Scientist: The target is a DUF2384 domain-containing protein from Marinobacter, and the binder is an antibody Fv.

Target sequence: MHHPPWKLRRLGGGHHQVILGYTHKCDNRNRRYAMDAATQQSRRDAAFQILTTWRLDPQQKDQLLDEYENVLSVLSIADSLYAIYEGDADRASRWPSRPNAAFGGQTPLEAMLSGDCERVRKYLKYHVYNA

Starting binder: VH: EVQLVESGGGLIQPGGSLRLSCSASEFTLRKYATTWVRQAPGKGLEWVSIIGRFAELDYADSVKGRFSISRDDSRNTLYLQMNSLRAEDTAVYYCARGPGRRRRRGTSYDFDIWGQGTMVTVSS VL: QSALTQPPSASGSPGQSVTISCTGTRSDVESLGRVSWYQQHPGKAPKLIISEVNKRPSGVPARFSGSKSGNRASLTVSGLQTEDEADYYCSSARTKTDKLVFGTGTKVTVL

Co-folded model of the target and the binder:
Amino acid sequence: MHHPPWKLRRLGGGHHQVILGYTHKCDNRNRRYAMDAATQQSRRDAAFQILTTWRLDPQQKDQLLDEYENVLSVLSIADSLYAIYEGDADRASRWPSRPNAAFGGQTPLEAMLSGDCERVRKYLKYHVYNA
Amino acid sequence: EVQLVESGGGLIQPGGSLRLSCSASEFTLRKYATTWVRQAPGKGLEWVSIIGRFAELDYADSVKGRFSISRDDSRNTLYLQMNSLRAEDTAVYYCARGPGRRRRRGTSYDFDIWGQGTMVTVSS
Amino acid sequence: QSALTQPPSASGSPGQSVTISCTGTRSDVESLGRVSWYQQHPGKAPKLIISEVNKRPSGVPARFSGSKSGNRASLTVSGLQTEDEADYYCSSARTKTDKLVFGTGTKVTVL
């Protein structure tokens, strides 16, 4: 008995399936599930390392990265920070933990932990495109 | 024509509060780092607080927890809310414009436009 | 309370040169970042005269020049003129925090 590919999404898969979750929907579906899961884990690992440089504690990192959309937002935010600080990794890594006028005096990290990663991502994208 | 104008200074008793304003003409405050710097009578310049070019907030240790910097983008005005004022807060307060967002990596905080200052006197 | 030390005074006759030092005294400013210099006449706001160690903003006379070596920056006023009599402040940001620091100030007197 085969289960649908979308029941494997709790294992971090998109179009790819882990070996145990083979489906018949397309020729490379099992490989695509495995690659999506490996890709998602690779991105989660990268985001976790980025959050470590932003000085979050381990519980906060796990909380933030529980949602995959937040993983993608963290990667986008990191890219934008290094662009606007022109490769100054020290200044880029300090921005998220500093109180910020665009976020009502909260830190961008506080906004992200309260569910507003998209607002932080969009704020920084505005500066990249309009700088 | 490009200028900053401070207001809101005056005489206040210790423990009191004041809000300083800094109005900008002919440039958009939001696009620049903006700072408050104070100078006690006969003394040197002392940094007080900043909104950085990416909106980050920071304070000198001597005012942290008592002072709050803010900006109203619709009025193009920088503010300094000063609470729990002490005699040592007596100074001329200047606002100044720092680097814009297009500044290079490692850009120093160079303040090229200053207001005339507003005097705050904290005395019984 | 400043981490940037300047001599309290300096003087010279018209046409001479005066050099003002600015020295970092704490570990977080021991290697000065990009230093700026400000001129302040009595009763007036500070005016930026040197940015990024050695750059003159528009309208600043060429007799003002800046340099840096290690934790020491210098402002030189050559061809000293009466209107150069003022207080001079260096400024930098602390390397790790970007908090601003002003020097202790130097009064320049033209004799």

Where is the site?

Colleague: It spans target helices carrying Ile84, Tyr85, Arg91, Arg94, Trp95, Tyr123 and His127, and a loop running through Arg98 to Ala101. The binder meets it mainly with heavy CDR-H2, joined by heavy Arg101 and light Asp98. Numbering is sequential along each chain, with no antibody scheme. All structures and binding outcomes here are computed, not measured.

Scientist: With the starting design as the reference, what does phenylalanine in place of heavy Ala55 do?

Colleague: It gives a large predicted loss. The backbone hydrogen bond to target Ala101 and the packing against Ala101 and Ala102 persist, while the ring also reaches Tyr123 and His127. Added contact is evidently not enough; the space may be too tight for a ring.

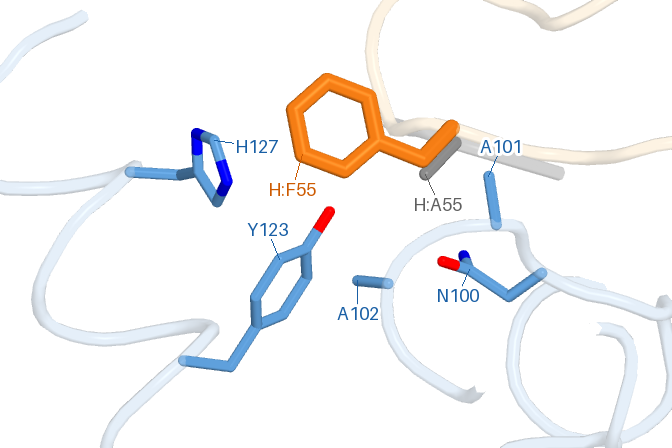
Phenylalanine (orange) in place of heavy Ala55 (gray), with target Ala101, Ala102, Tyr123 and His127 in blue. Here and below, any dashes link polar atoms that lie close in one sampled model; the text follows the consensus of the predictions, so the two can differ.

Scientist: And proline in place of heavy Ala55, isoleucine in place of heavy Arg102, leucine in place of light Lys96 and asparagine in place of light Thr97?

Colleague: That mutant ranks lower. Heavy Ile102 gains contact with target Tyr85, but heavy Phe54 loses its backbone hydrogen bond to target Tyr123, and heavy Asp58 its salt bridge to target Arg98. Rigid proline might distort CDR-H2, though its effect is not isolated.

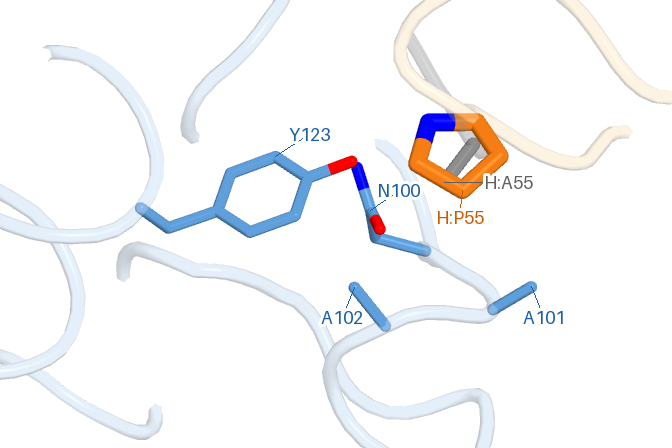
Proline in place of heavy Ala55, with target Asn100, Ala101, Ala102 and Tyr123.

Scientist: What about lysines in place of heavy Arg101, Arg102 and Arg103, with leucine in place of light Thr97?

Colleague: Predicted binding is essentially unchanged. Heavy position 101 gives up its hydrogen bond to target His127, which therefore seems dispensable. The other positions only graze the target before and after, and lysine preserves the positive charge.

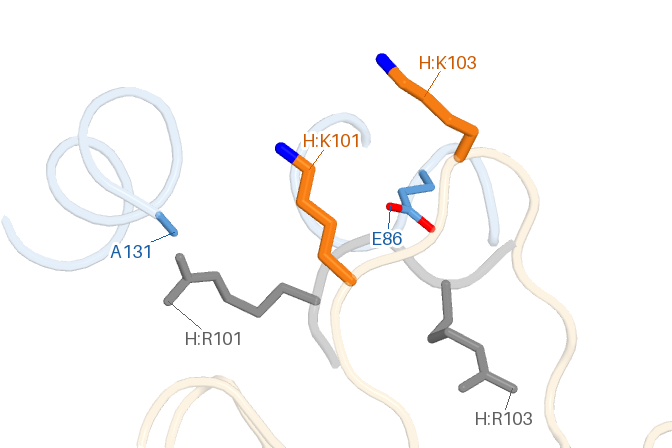
Lysines in place of heavy Arg101 and Arg103, with target Glu86 and Ala131 and the old binder overlaid on the new pose.

Scientist: Serine in place of light Asp98?

Colleague: It is predicted to weaken binding. The aspartate forms salt bridges with target Arg91, Arg94 and Arg98. Neutral serine cannot balance that positive patch and only brushes it. Heavy Glu56 also loses its hydrogen bond to target Tyr85.

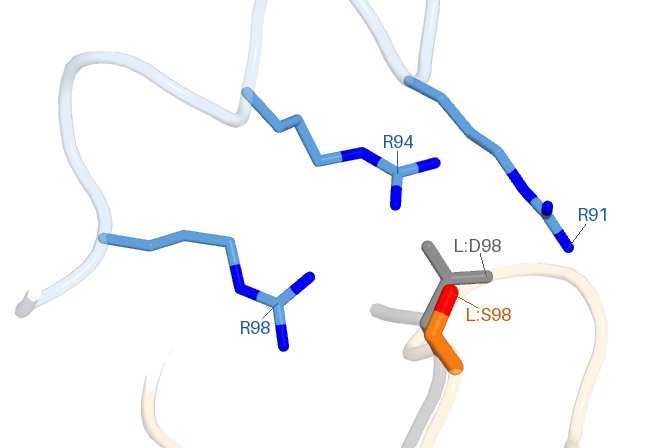
Serine in place of light Asp98, with target Arg91, Arg94 and Arg98.

Scientist: On the heavy chain, what about serine in place of Phe54 and Arg102, glycine in place of Leu57 and asparagine in place of Thr107?

Colleague: This ranks far lower, and its pose is too uncertain to read. In the reference, heavy Phe54 rests against target Ile84, Tyr85 and His127, and heavy Leu57 lies along target Pro99 to Ala101. Removing both hydrophobic side chains is a plausible cause.

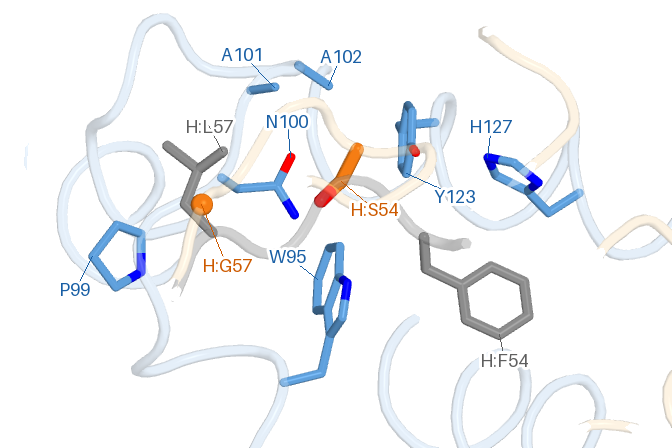
Serine in place of heavy Phe54 and glycine in place of heavy Leu57, overlaid on the reference pose with target Trp95, Pro99 and His127.

Scientist: Lysine in place of heavy Arg105?

Colleague: It ranks about level. Arginine skims target Glu86, and lysine offers the same charge with similarly faint contact around Tyr85 to Gly87.

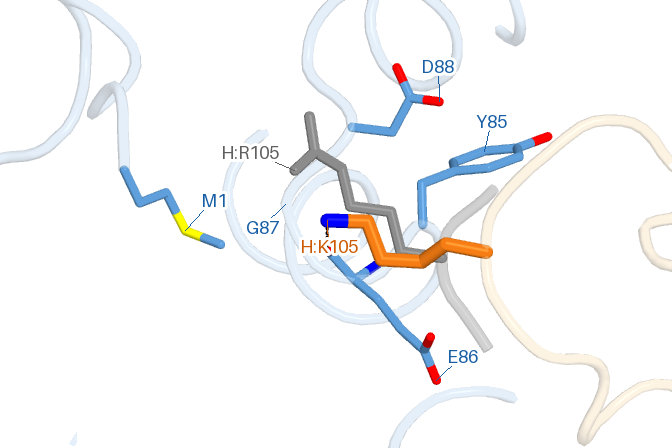
Lysine in place of heavy Arg105, with target Tyr85, Glu86 and Gly87.

Scientist: Leucine in place of heavy Phe54?

Colleague: That is a predicted gain, and this mutant becomes the reference. Leucine keeps the contacts with target Ile84, Tyr85 and His127 and adds packing against Trp95. Its branched shape may fit this largely hydrophobic pocket better than a flat ring. The gain comes despite lost contacts elsewhere, including the salt bridge from heavy Asp58 to target Arg98.

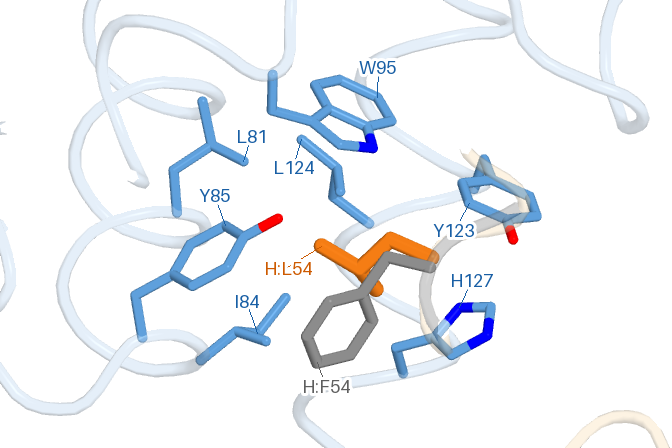
Leucine in place of heavy Phe54, with target Ile84, Tyr85, Trp95 and His127.

Scientist: How about tyrosine in place of heavy Arg53 with alanine in place of light Asp98?

Colleague: There is no clear predicted change. Alanine forfeits the salt bridges to the target's arginines, but tyrosine settles against target Ile84. Heavy Asp58 regains its salt bridge, and the backbones of heavy Leu54 and Gly106 hydrogen-bond to target Tyr123 and Arg91, respectively. These gains may offset the missing charge.

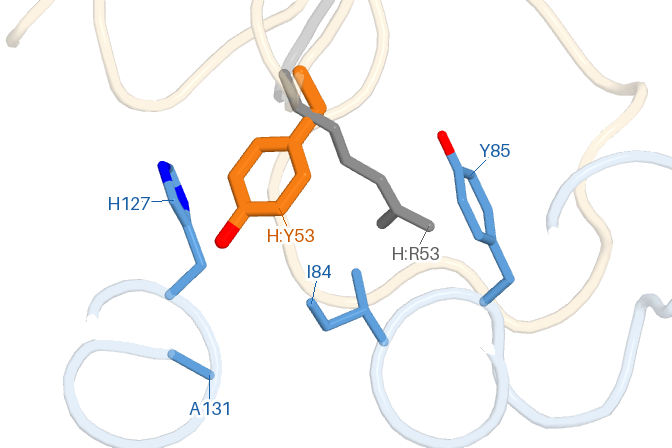
Tyrosine in place of heavy Arg53, with target Ile84, Tyr85 and His127.

Scientist: Tyrosine in place of heavy Arg101?

Colleague: Predicted binding stays about the same. The arginine has no stable contact in this reference, whereas tyrosine leans on target His127. That extra packing brings no evident benefit.

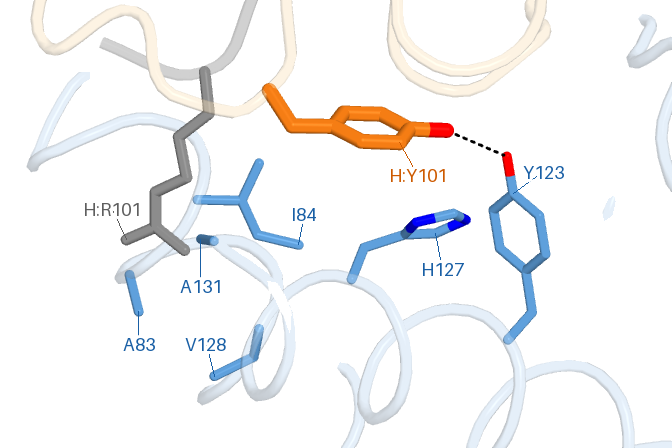
Tyrosine in place of heavy Arg101, with target Ile84, His127 and Val128.

Scientist: Glycine in place of heavy Arg53, together with lysine in place of heavy Arg102?

Colleague: The pair is expected neither to help nor to hurt. Heavy position 53 stays marginal, and heavy Lys102 gains a backbone hydrogen bond with target Arg91. Other hydrogen bonds appear, but light Asp98 loses its salt bridge to that arginine, so the changes may cancel.

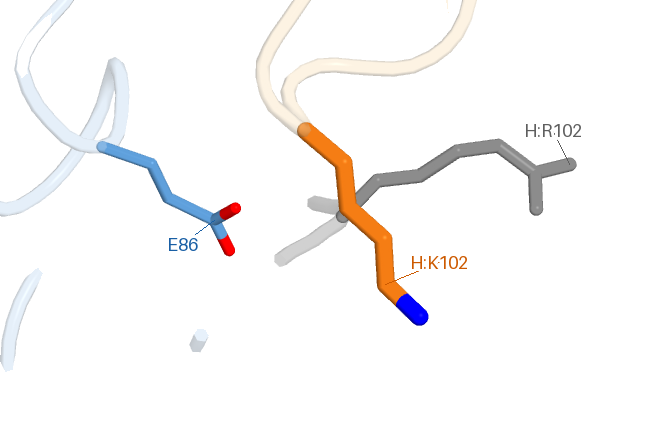
Lysine in place of heavy Arg102, with target Glu86.

Scientist: Asparagine in place of heavy Leu54?

Colleague: Predicted binding is sharply reduced. Asparagine keeps the backbone hydrogen bonds to target Trp95 and Asn100 and adds hydrogen bonds to Tyr85 and His127, but leucine's packing is gone. The side chains are similar in size, so polarity is the likely problem: the new bonds may not repay stripping water from an amide.

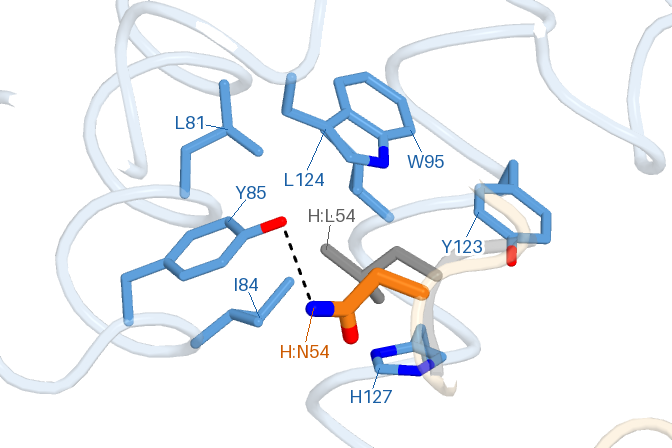
Asparagine in place of heavy Leu54, with target Ile84, Tyr85, Trp95 and His127.

Scientist: Suppose the heavy chain has asparagine in place of Leu54 and Arg103, tyrosine in place of Ala55 and isoleucine in place of Tyr109?

Colleague: The predicted loss is large, with no reliable pose to inspect. Asparagine at heavy 54 and a ring at heavy 55 each rank poorly alone, making them likely contributors. Isoleucine also cannot reproduce the hydrogen bond from heavy Tyr109 to target Arg91.

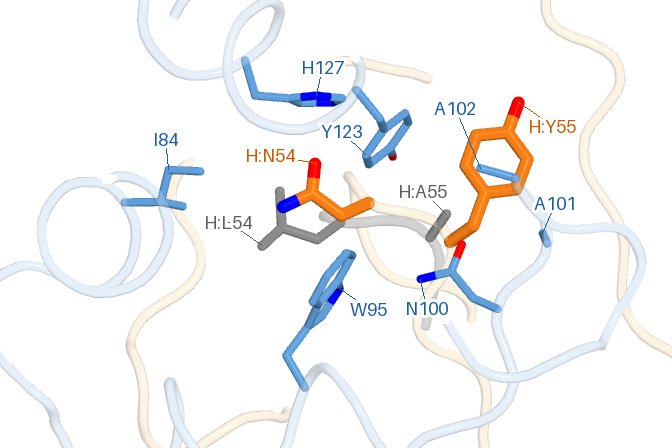
Asparagine in place of heavy Leu54 and tyrosine in place of heavy Ala55, overlaid on the reference pose with target Trp95, Ala101 and Tyr123.

Scientist: Glycine in place of heavy Arg102 and alanine in place of heavy Arg105?

Colleague: Together they are predicted to strengthen binding, and both join heavy Leu54 in the reference. The arginines make only glancing contact. Glycine makes no lasting contact, but alanine sits against target Tyr85, while heavy Arg101 and Arg104 now meet target Asn130 and Glu86, respectively. Shedding bulk and positive charge may help CDR-H3 settle beside an arginine-rich site, though neither substitution can be credited alone.

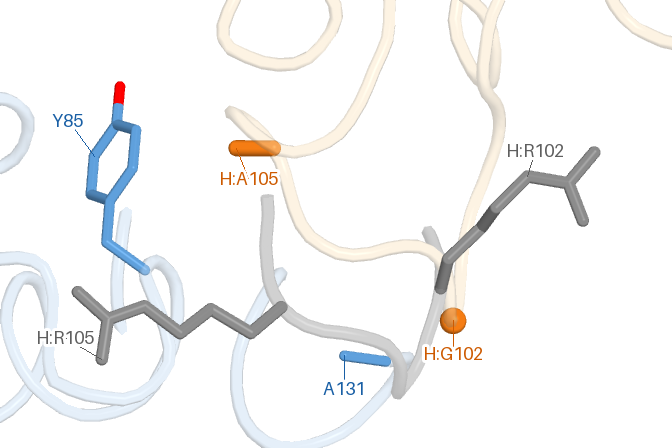
Alanine in place of heavy Arg105 and glycine in place of heavy Arg102, with target Tyr85 and Ala131 and the old binder overlaid on the new pose.

Scientist: Glutamine in place of light Asp98?

Colleague: It is expected to hurt. The salt bridges to target Arg91, Arg94 and Arg98 vanish, as does the one from heavy Asp58. As with serine, polarity without charge seems a poor replacement.

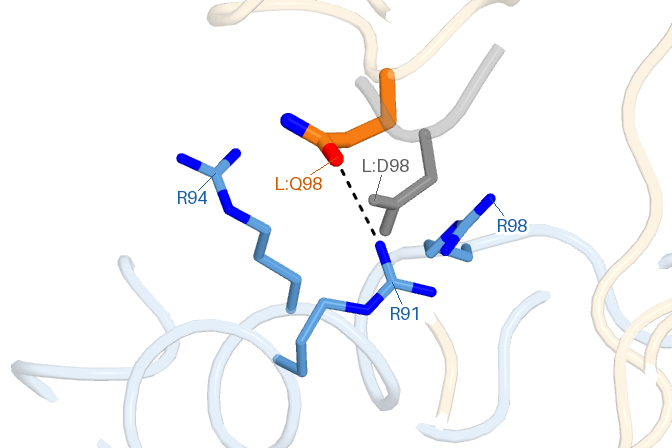
Glutamine in place of light Asp98, with target Arg91, Arg94 and Arg98.

Scientist: What of valine in place of heavy Ile51 and Leu54, lysine in place of heavy Ala55 and proline in place of heavy Gly102?

Colleague: That mutant ranks much lower and cannot be placed on the target with confidence. Valine may underfill leucine's pocket, and lysine may crowd the target loop at Ala101, but there are no contacts to confirm either idea.

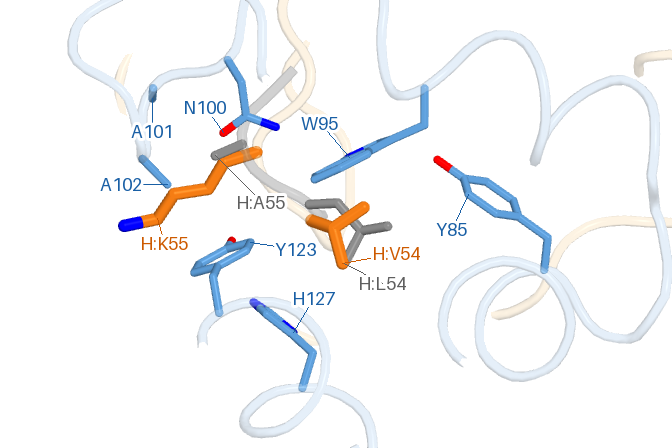
Valine in place of heavy Leu54 and lysine in place of heavy Ala55, with target Tyr85, Trp95, Ala101 and Tyr123.

Scientist: And glycine in place of heavy Ala55, aspartate in place of heavy Glu56, isoleucine in place of heavy Asp58 and glutamine in place of light Lys99?

Colleague: Predicted binding is improved, and the reference takes on all four. Glycine gives up alanine's packing but keeps the backbone hydrogen bond to target Ala101. Aspartate loses glutamate's hydrogen bond to target Tyr85 and forms a salt bridge with Arg98, while heavy position 58 switches from pairing with that arginine to packing against it. Light position 99 has no steady contact either way. A better fit around target Arg98 may explain the gain, but the individual effects are unresolved.

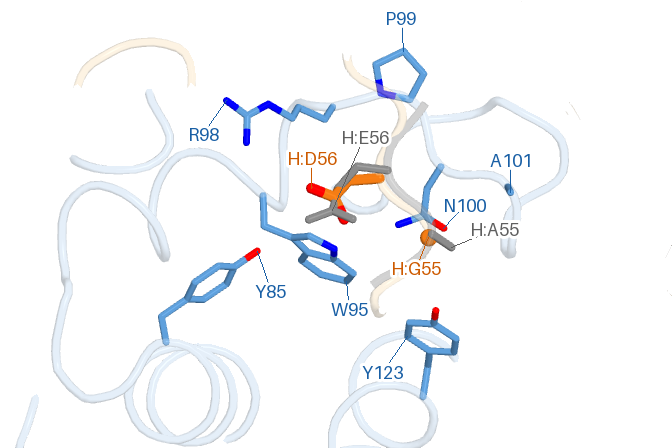
Aspartate in place of heavy Glu56 and glycine in place of heavy Ala55, with target Tyr85, Trp95, Arg98 and Ala101.

Scientist: On the heavy chain, how about serine in place of Gly55, asparagine in place of Asp56, methionine in place of Leu57 and phenylalanine in place of Tyr109?

Colleague: The result is a predicted loss. Serine adds a hydrogen bond to target Tyr123, and methionine preserves leucine's contacts. However, asparagine drops the salt bridge to target Arg98, and phenylalanine touches Arg91 without tyrosine's hydrogen bond. Poorer pairing with these arginines is a possible cause.

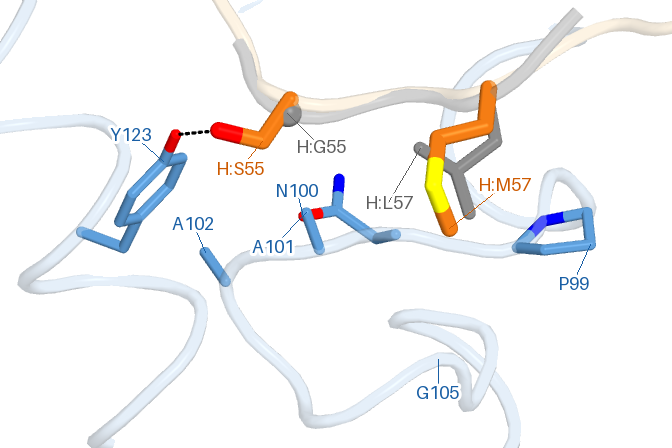
Methionine in place of heavy Leu57 and serine in place of heavy Gly55, with target Pro99, Asn100, Ala101 and Tyr123.

Scientist: Which design ranks highest overall?

Colleague: The one carrying heavy Leu54, Gly55, Asp56, Ile58, Gly102 and Ala105, plus light Gln99. It ranks far above the start, with a confidently predicted interface.

Its sequence: VH: EVQLVESGGGLIQPGGSLRLSCSASEFTLRKYATTWVRQAPGKGLEWVSIIGRLGDLIYADSVKGRFSISRDDSRNTLYLQMNSLRAEDTAVYYCARGPGRGRRAGTSYDFDIWGQGTMVTVSS VL: QSALTQPPSASGSPGQSVTISCTGTRSDVESLGRVSWYQQHPGKAPKLIISEVNKRPSGVPARFSGSKSGNRASLTVSGLQTEDEADYYCSSARTKTDQLVFGTGTKVTVL

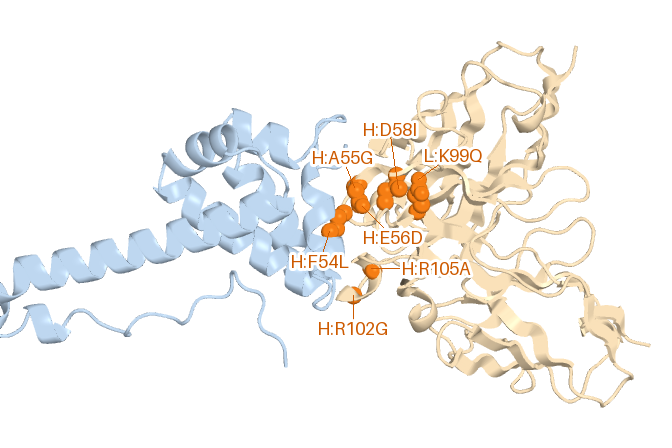
The final complex, with the target pale blue, the binder pale orange and side chains that differ from the start as orange spheres.

Scientist: So what does this target want from a binder?

Colleague: The predictions favor an interface centered on CDR-H2. Heavy 54 needs a hydrophobic side chain among target Ile84, Tyr85, Trp95, Leu124 and His127, with leucine ranking above phenylalanine and far above asparagine. Heavy 55 and 57 hold the target loop through backbone hydrogen bonds to Ala101 and Pro99. Glycine or alanine appears to suit the former, and leucine supplies packing at the latter.

They also favor negative charge facing the target's arginines: light Asp98 toward Arg91, Arg94 and Arg98, and probably heavy Asp56 toward Arg98. In CDR-H3, small neutral residues at heavy 102 and 105 are favored as a pair, whereas exchanging arginine for lysine changes little.

They argue against a polar side chain at heavy 54, bulk at heavy 55, and removing the charge at light 98 without compensating contacts.